Designing a minibinder for an RcnB family protein

The target is an RcnB family protein from Rhodobacterales, possibly a single domain of it. The binder is a 66-residue minibinder with three helices.

Target sequence: MKFFLTALTALALSAGAAAAQERKIGSYTAMIGPQDLVNSSGKRLTSAGAILAQDRANYHRFGIRQQGDQGDPWFGARGQRAAIPSLVQMPDWAAKRIVTQGAFVFVTVYATPDGQMTRLHVQIPG

Starting binder: DEEDEVVEILNSLFASALKRKNPKYSRKRFRRRFKKALKRRGLRPTAESDKLADSFARALARRLSQ

A model of the two together, with the target as the first chain:
Amino acid sequence: MKFFLTALTALALSAGAAAAQERKIGSYTAMIGPQDLVNSSGKRLTSAGAILAQDRANYHRFGIRQQGDQGDPWFGARGQRAAIPSLVQMPDWAAKRIVTQGAFVFVTVYATPDGQMTRLHVQIPG
Amino acid sequence: DEEDEVVEILNSLFASALKRKNPKYSRKRFRRRFKKALKRRGLRPTAESDKLADSFARALARRLSQ
Repeated sequence: MKFFLTALTALALSAGAAAAQERKIGSYTAMIGPQDLVNSSGKRLTSAGAILAQDRANYHRFGIRQQGDQGDPWFGARGQRAAIPSLVQMPDWAAKRIVTQGAFVFVTVYATPDGQMTRLHVQIPG
Repeated sequence: DEEDEVVEILNSLFASALKRKNPKYSRKRFRRRFKKALKRRGLRPTAESDKLADSFARALARRLSQ
């Protein structure tokens, strides 16, 4: 007796394995200036993540832009910007410089294939 | 990947320019050195890498004017 096994060709399990594998989806530069070091109420921000979120709010919502700023396609909405503090990744010295005096930064955005952002890698040139 | 090489070049040029603290270090000189460095690595300028280099050049000019 012979059995013919119908091959299950593309199982839709790629979401599980692909969701574990992040990749770069893009990047942007930002000049972290004095207006990024305070929130919209003028309160001094004390974490680099909050400052990077404020920078995108100043750029996208308030049109406050500086030499060295680029736009991005991800942080136009408040909900997306609210996630920035949980996503940023940088060494402690970079966070301290951003908090104390600002910096020009290069930000790389990572996400899973299904579009879930996983991290923002932050570099300070120079 | 290619973007990583571009960013390495830009970081190196940016750091070198800040060390020299030369206020005459123009955006044109920065872009020229960037293109030369790309050529040495067998890379060609793209619209994306030129835009990134311009952002770095503008940020450098601001840093040197302060």

The target's site centres on strands carrying Lys24, Ser27, Thr29, Met31, Phe104, Phe106 and Gln123. Loops add Gln66, Gln67, Gly68, Gln70, Pro125 and Gly126, and the binder faces this surface with helices 1 and 3.

All structures and binding effects here are computed, not measured. Every swap is in the binder, and each variant is built on and compared with the running best, initially the starting binder.

1. Problem: In helix 1, Val7 rests on target Phe106 and Ala15 on target Gly126. What do isoleucine in place of Val7 and phenylalanine in place of Ala15 do to affinity?

Solution: They lower predicted affinity sharply, and no reliable pose emerges. Both side chains grow, so crowding is plausible, though either swap could be responsible.

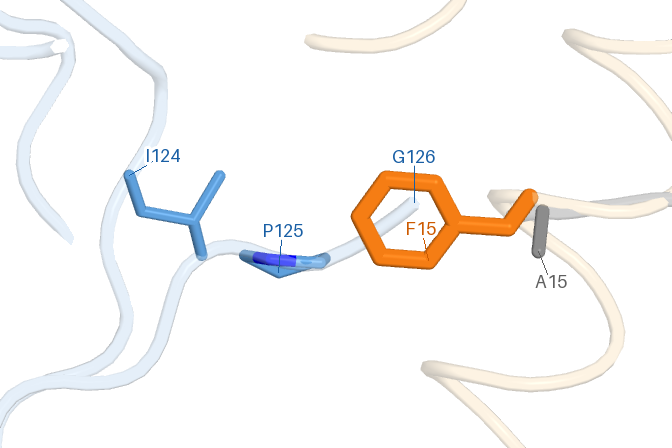
Phenylalanine in place of Ala15, laid onto the earlier pose by target Pro125 and Gly126, with the old side chain gray, the new one orange and target residues blue. These views use one predicted model apiece and draw its polar contacts as dashes; the description keeps to bonds found in a majority of the models.

2. Problem: In helix 3, Arg58 packs against and hydrogen-bonds to target Gln67, while Arg63 has no steady partner. Are glutamine in place of Arg58 and glutamate in place of Arg63 deleterious to binding?

Solution: No; they are predicted to be highly advantageous, and this variant becomes the running best. Gln58 still lies against target Gln67 but hydrogen-bonds to the backbone of target Gly68, which binder Ser55 now touches too. Glu63 has no steady partner either. A closer fit to the loop or less positive charge may explain the gain.

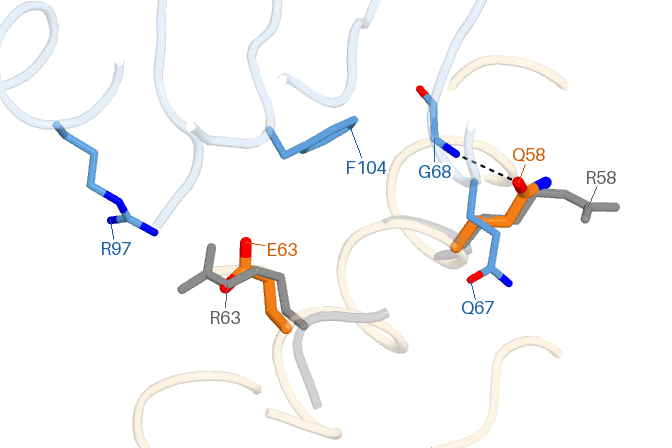
Glutamine in place of Arg58 and glutamate in place of Arg63, with target Gln67, Gly68 and Arg97.

3. Problem: Val7 and helix 3's Leu52 both touch target Phe106, and Gln58 meets target Gln67 and Gly68. Predict the consequence for engagement of methionine in place of Val7, glutamine in place of Leu52 and tyrosine in place of Gln58.

Solution: Engagement is predicted to be far weaker, with no dependable placement. A longer chain and a polar amide may both suit the Phe106 ring poorly, though tyrosine could also contribute.

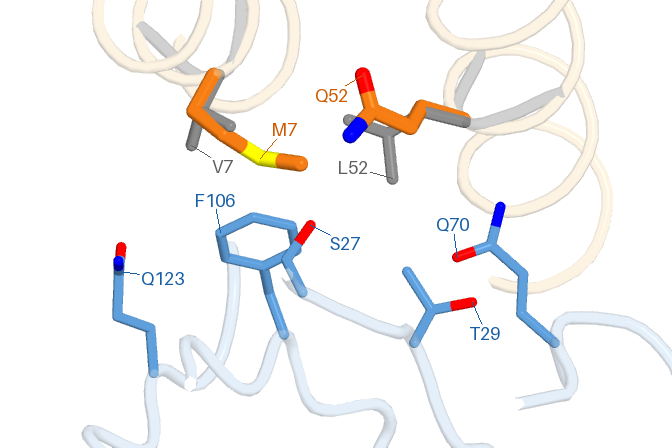
Methionine in place of Val7 and glutamine in place of Leu52, laid onto the earlier pose around target Phe106.

4. Problem: Ala15 touches target Gly126. In helix 3, Phe56 covers target Thr29, Phe104, Phe106 and Pro125, while Arg62 lies on target Met31 and hydrogen-bonds to target Gln66. Would threonine in place of Ala15, arginine in place of Phe56 and asparagine in place of Arg62 raise or lower binding?

Solution: Lower it greatly, by prediction, leaving the pose uncertain. Burying arginine's charge in a hydrophobic patch is a likely cost, but it is not tested alone.

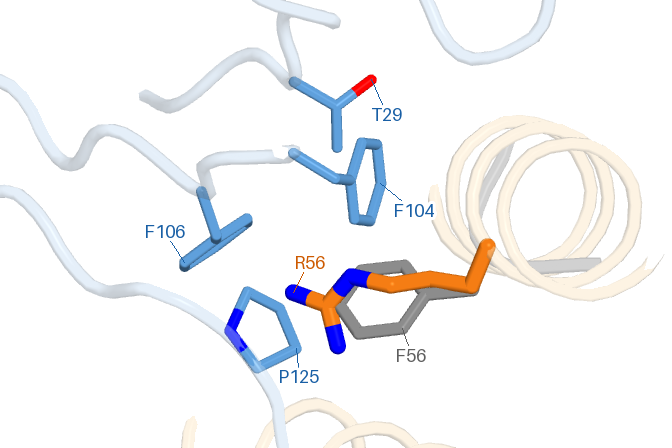
Arginine in place of Phe56, laid onto the earlier pose among target Thr29, Phe104, Phe106 and Pro125.

5. Problem: Glu3, in helix 1, forms a salt bridge with target Lys24 and a hydrogen bond with target Ser27; Glu63 has no steady contact. What do aspartate in place of Glu3 and aspartate in place of Glu63 do to affinity?

Solution: They lower computed affinity steeply, and no convincing complex forms. Charge is unchanged, so shorter reach or aspartate's poorer fit to helices may matter.

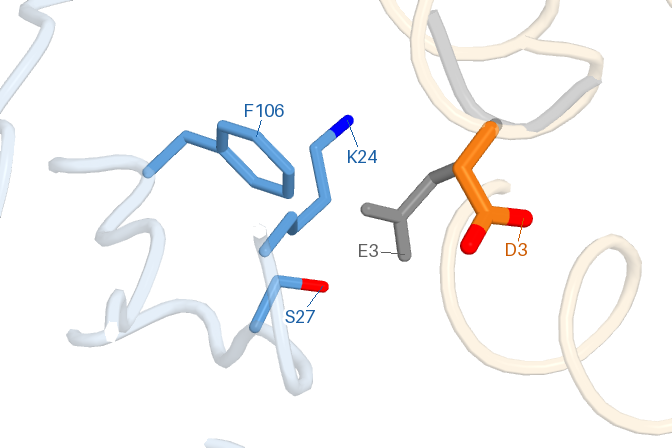
Aspartate in place of Glu3, laid onto the earlier pose near target Lys24 and Ser27.

6. Problem: Glu3 and Asp4 both pair with target Lys24, and Leu52 sits on target Phe106. Are glutamine in place of Glu3, tyrosine in place of Asp4 and isoleucine in place of Leu52 deleterious?

Solution: Yes, severely so in the prediction, which finds no trustworthy pose. Removing both of these negative charges probably weakens the attraction to the lysine.

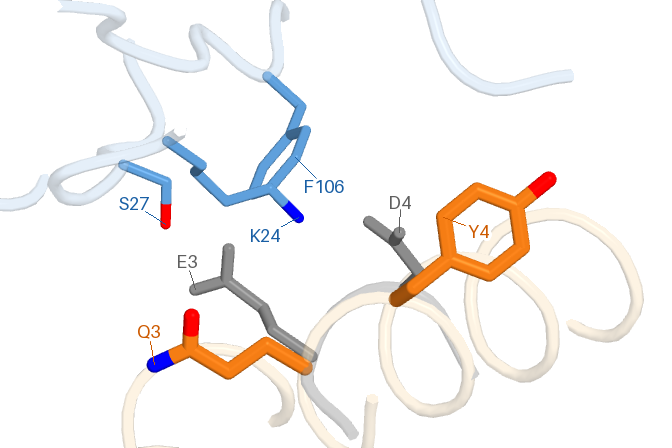
Glutamine in place of Glu3 and tyrosine in place of Asp4, laid onto the earlier pose near target Lys24.

7. Problem: Phe14, in helix 1, packs against target Phe104 and Pro125. Gln58 hydrogen-bonds to target Gly68, and Arg62 to target Gln66. Predict the consequence of glutamine in place of Phe14, glutamate in place of Gln58 and tyrosine in place of Arg62.

Solution: Expect much weaker engagement. The binder shifts, and Gln14 only grazes target Phe104 and Gly126. Glu58 and Tyr62 still pack on target Gln67 and Met31 respectively, but both hydrogen bonds vanish. These losses probably combine with the missing aromatic ring.

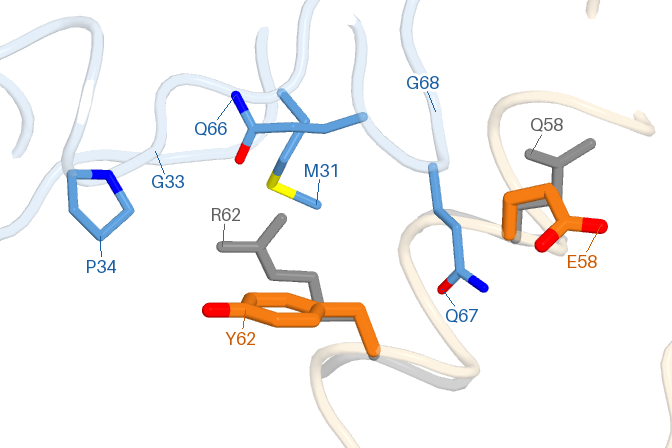
Tyrosine in place of Arg62 and glutamate in place of Gln58, with target Met31, Gln66, Gln67 and Gly68.

8. Problem: Ser55, in helix 3, hydrogen-bonds to target Thr29 and nestles against target Gly68 and Gln70; Glu63 has no steady partner. Would glutamine in place of Ser55 and aspartate in place of Glu63 raise or lower binding?

Solution: Lower it heavily, according to the model, with no settled pose. Glutamine may be too large here, although Asp63, shared with variant 5, could be at fault.

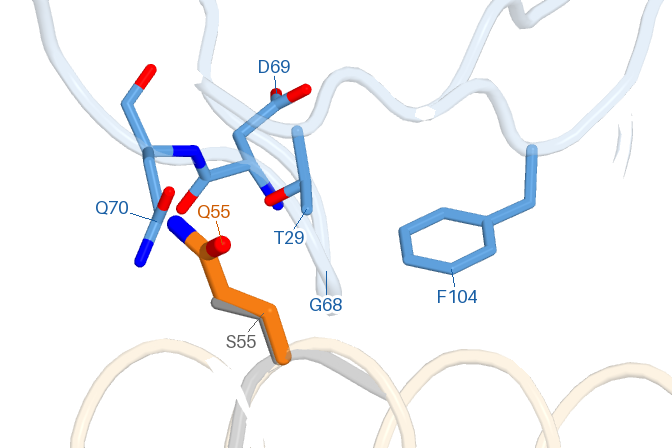
Glutamine in place of Ser55, laid onto the earlier pose by target Thr29, Gly68 and Gln70.

9. Problem: Glu3 engages target Lys24 and Ser27, and Leu52 touches target Phe106. What do phenylalanine in place of Glu3 and isoleucine in place of Leu52 do to affinity?

Solution: They lower predicted affinity. Phe3 lies across target Lys24, Ser27, Phe106 and Thr108, and Ile52 keeps the Phe106 contact. The added packing apparently fails to repay the lost salt bridge and hydrogen bond, though isoleucine may carry its own cost.

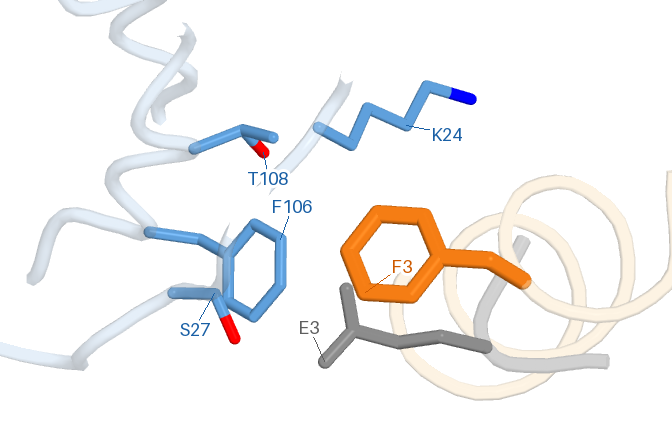
Phenylalanine in place of Glu3, with target Lys24, Ser27, Phe106 and Thr108.

10. Problem: Glu3 pairs with target Lys24, helix 1's Asn11 hydrogen-bonds to target Gln123, and Phe56 covers the target's Phe104 and Phe106. Are arginine in place of Glu3, aspartate in place of Asn11 and tyrosine in place of Phe56 deleterious?

Solution: Yes, strongly by prediction, and the binder cannot be placed with certainty. Arginine may repel the lysine, while the other swaps bring a charge and a hydroxyl toward hydrophobic surface.

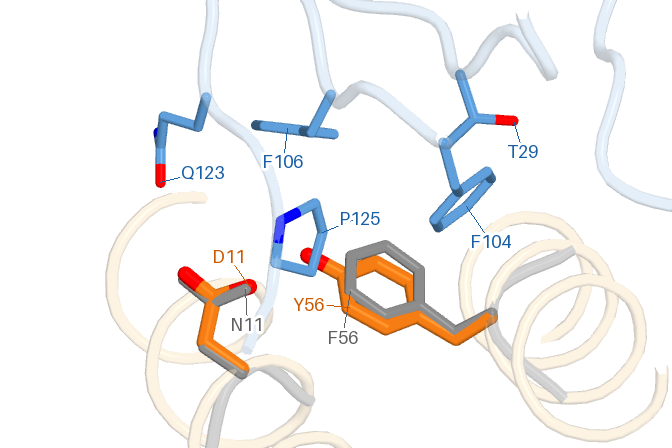
Tyrosine in place of Phe56 and aspartate in place of Asn11, laid onto the earlier pose near target Phe104, Phe106 and Gln123.

11. Problem: Leu52 reaches target Phe106, and Ser55 fits against target Thr29, Gly68 and Gln70. Predict the consequence of valine in place of Leu52 and histidine in place of Ser55.

Solution: Engagement is expected to weaken greatly, with no credible pose. Valine may fall short of the ring, and histidine, like glutamine earlier, may overfill serine's space.

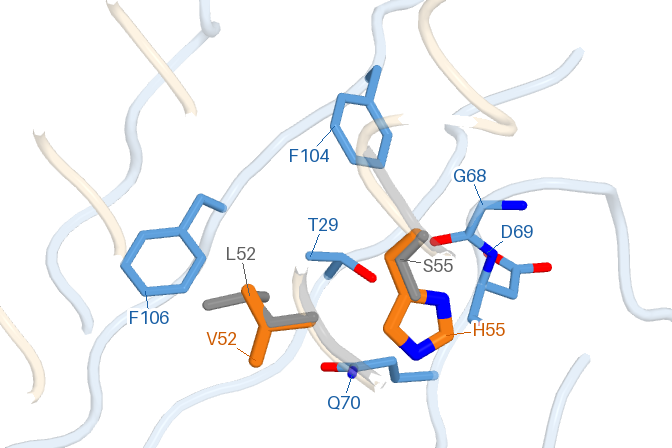
Histidine in place of Ser55 and valine in place of Leu52, laid onto the earlier pose near target Thr29, Gln70 and Phe106.

12. Problem: Asp4 pairs with target Lys24, Ala15 touches target Gly126, and helix 3's Ala59 touches target Phe104. Would proline in place of Asp4, leucine in place of Ala15 and phenylalanine in place of Ala59 raise or lower binding?

Solution: Lower it drastically, in the model, leaving no reliable complex. Proline removes a charge and may disturb helix 1, while both larger side chains may hold the binder off the surface.

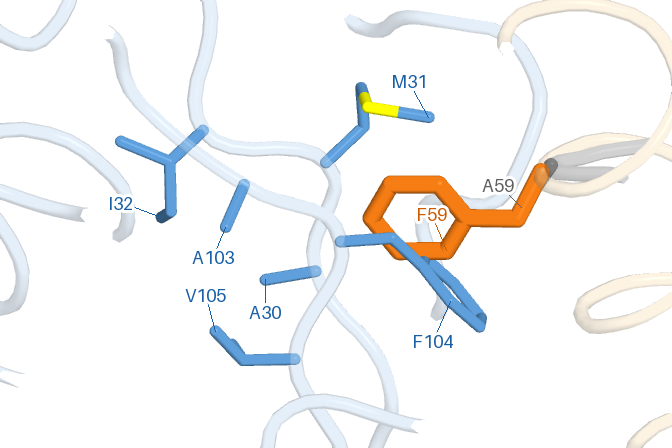
Phenylalanine in place of Ala59, laid onto the earlier pose beside target Met31 and Phe104.

13. Problem: Phe56 and Ala59 both meet target Phe104, and Arg62 engages target Met31 and Gln66. What do leucine in place of Phe56, aspartate in place of Ala59 and tyrosine in place of Arg62 do to affinity?

Solution: They cut predicted affinity sharply, and the pose is unresolved. Likely costs include thinner coverage of the hydrophobic patch and a charge beside the Phe104 ring.

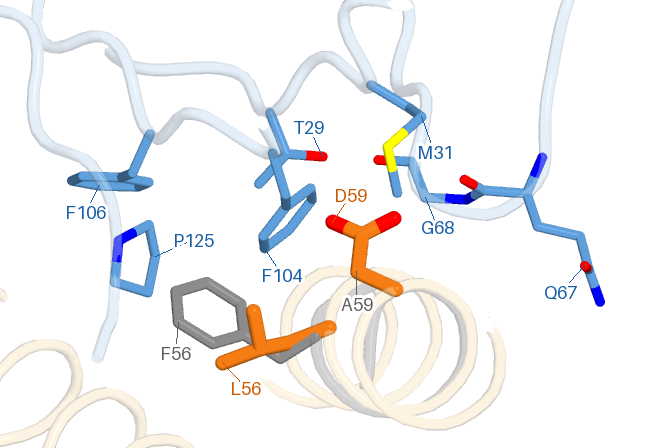
Leucine in place of Phe56 and aspartate in place of Ala59, laid onto the earlier pose around target Phe104.

14. Problem: Glu3 engages target Lys24 and Ser27, Ala59 touches target Phe104, and Glu63 lacks a steady partner. Are phenylalanine in place of Glu3, serine in place of Ala59 and arginine in place of Glu63 deleterious?

Solution: No, they are predicted to be about neutral, and the running best stands. The binder docks differently, however: Phe3 lies on target Arg78 and Ala82, Ser59 hydrogen-bonds to target Ser86, and Arg63 touches target Gln89 and hydrogen-bonds to the backbone of target Val88. The tie therefore does not show that the original site tolerates these swaps.

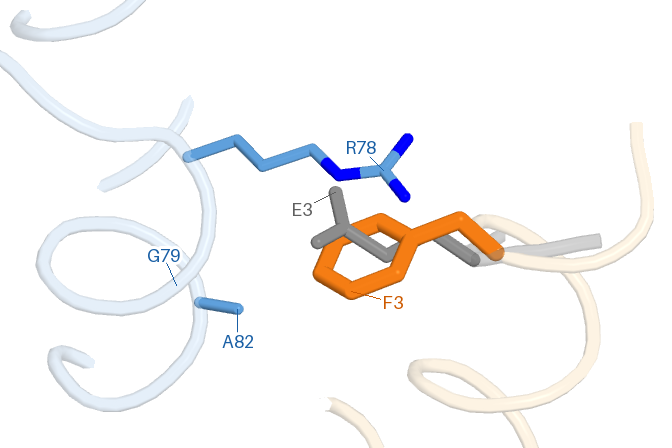
Phenylalanine in place of Glu3 near target Arg78 and Ala82, with the old binder laid onto the new pose.

15. Problem: Val7 rests on target Phe106. Predict the consequence of alanine in place of Val7.

Solution: Computed engagement is far weaker, with no dependable pose. This lone swap shows that the position matters, probably because alanine leaves a gap against the ring.

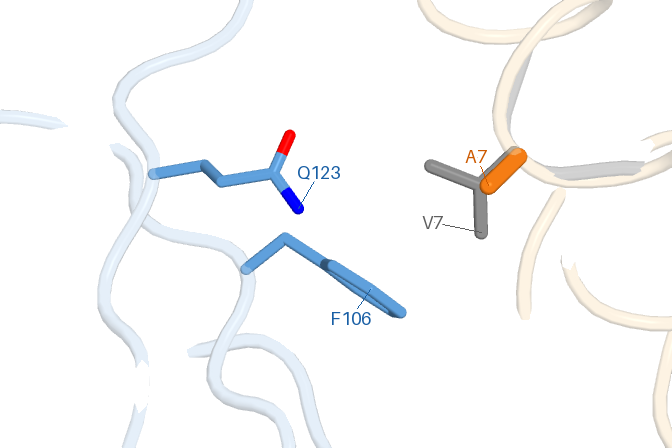
Alanine in place of Val7, laid onto the earlier pose near target Phe106 and Gln123.

16. Problem: Phe14 packs against target Phe104 and Pro125. Would tryptophan in place of Phe14 raise or lower binding?

Solution: Raise it, by prediction, and this variant becomes the running best. Trp14 keeps both contacts and hydrogen-bonds to the backbone of target Pro125. Its broader ring and NH donor seem to outweigh Ala15 leaving target Gly126 and Ser55 leaving target Gln70.

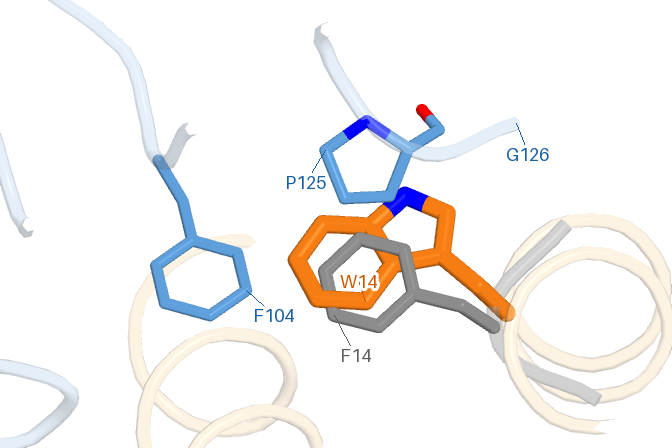
Tryptophan in place of Phe14, with target Phe104, Pro125 and Gly126.

17. Problem: Ser55 hydrogen-bonds to target Thr29, Gln58 meets target Gln67 and Gly68, and Ala59 touches target Phe104. What do alanine in place of Ser55, lysine in place of Gln58 and glycine in place of Ala59 do to affinity?

Solution: They raise predicted affinity, and all three are carried forward. Ala55 packs on target Thr29 and Gln70, Lys58 lies along target Gln67, and Gly59 just brushes target Met31, Gly68 and Phe104. The hydrogen bonds from positions 55 and 58 disappear, but Asn11 gains one to the backbone of target Gly126, which Trp14 and Ala15 now touch. Smaller side chains may let the helices settle closer, though no single swap can be credited.

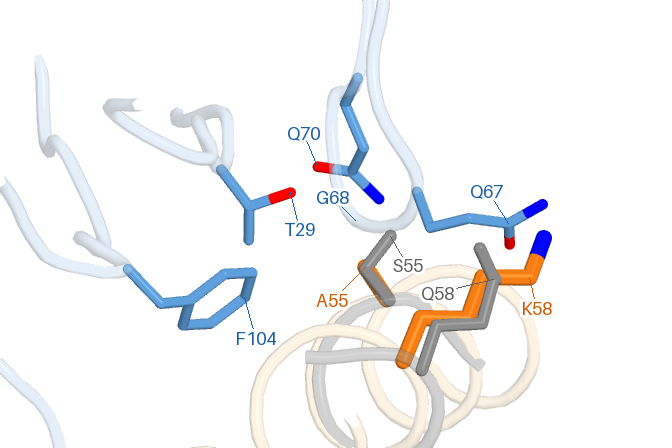
Alanine in place of Ser55 and lysine in place of Gln58, with target Thr29, Gln67, Gly68 and Gln70.

Variant 17 is the best overall, predicted to bind far better than the start, with a confidently modelled interface. It carries Trp14, Ala55, Lys58, Gly59 and Glu63. In this complex, Glu63 forms a salt bridge with target Arg97, helix 2's Arg27 hydrogen-bonds to target Gln67, and Trp14 packs without its earlier hydrogen bond.

Final binder: DEEDEVVEILNSLWASALKRKNPKYSRKRFRRRFKKALKRRGLRPTAESDKLADAFAKGLARELSQ

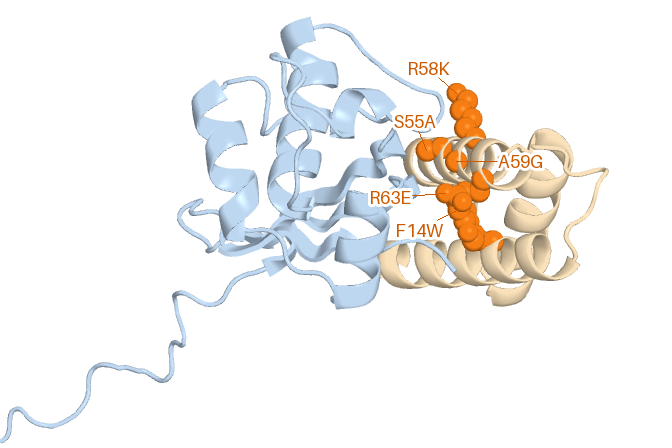
The final complex, with the target pale blue, the binder pale orange and side chains that differ from the start as orange spheres.

The predictions favor a hydrophobic centre over the target's Phe104, Phe106 and Pro125, supplied by binder Val7, Trp14, Leu52 and Phe56. Single swaps support valine over alanine at 7 and tryptophan over phenylalanine at 14; the remaining preferences come from combined swaps and are less certain. Small side chains are favored at binder positions 15, 55 and 59, where the helices approach the target closely.

Around the rim, the predictions favor binder Glu3 and Asp4 facing target Lys24, Asn11 facing target Gln123, glutamine or lysine at 58 along target Gln67, Arg62 reaching target Met31 and Gln66, and Glu63 near target Arg97. They disfavor removing or reversing the negative charge by Lys24, putting polar or charged groups in the hydrophobic centre, and adding bulk at the small positions.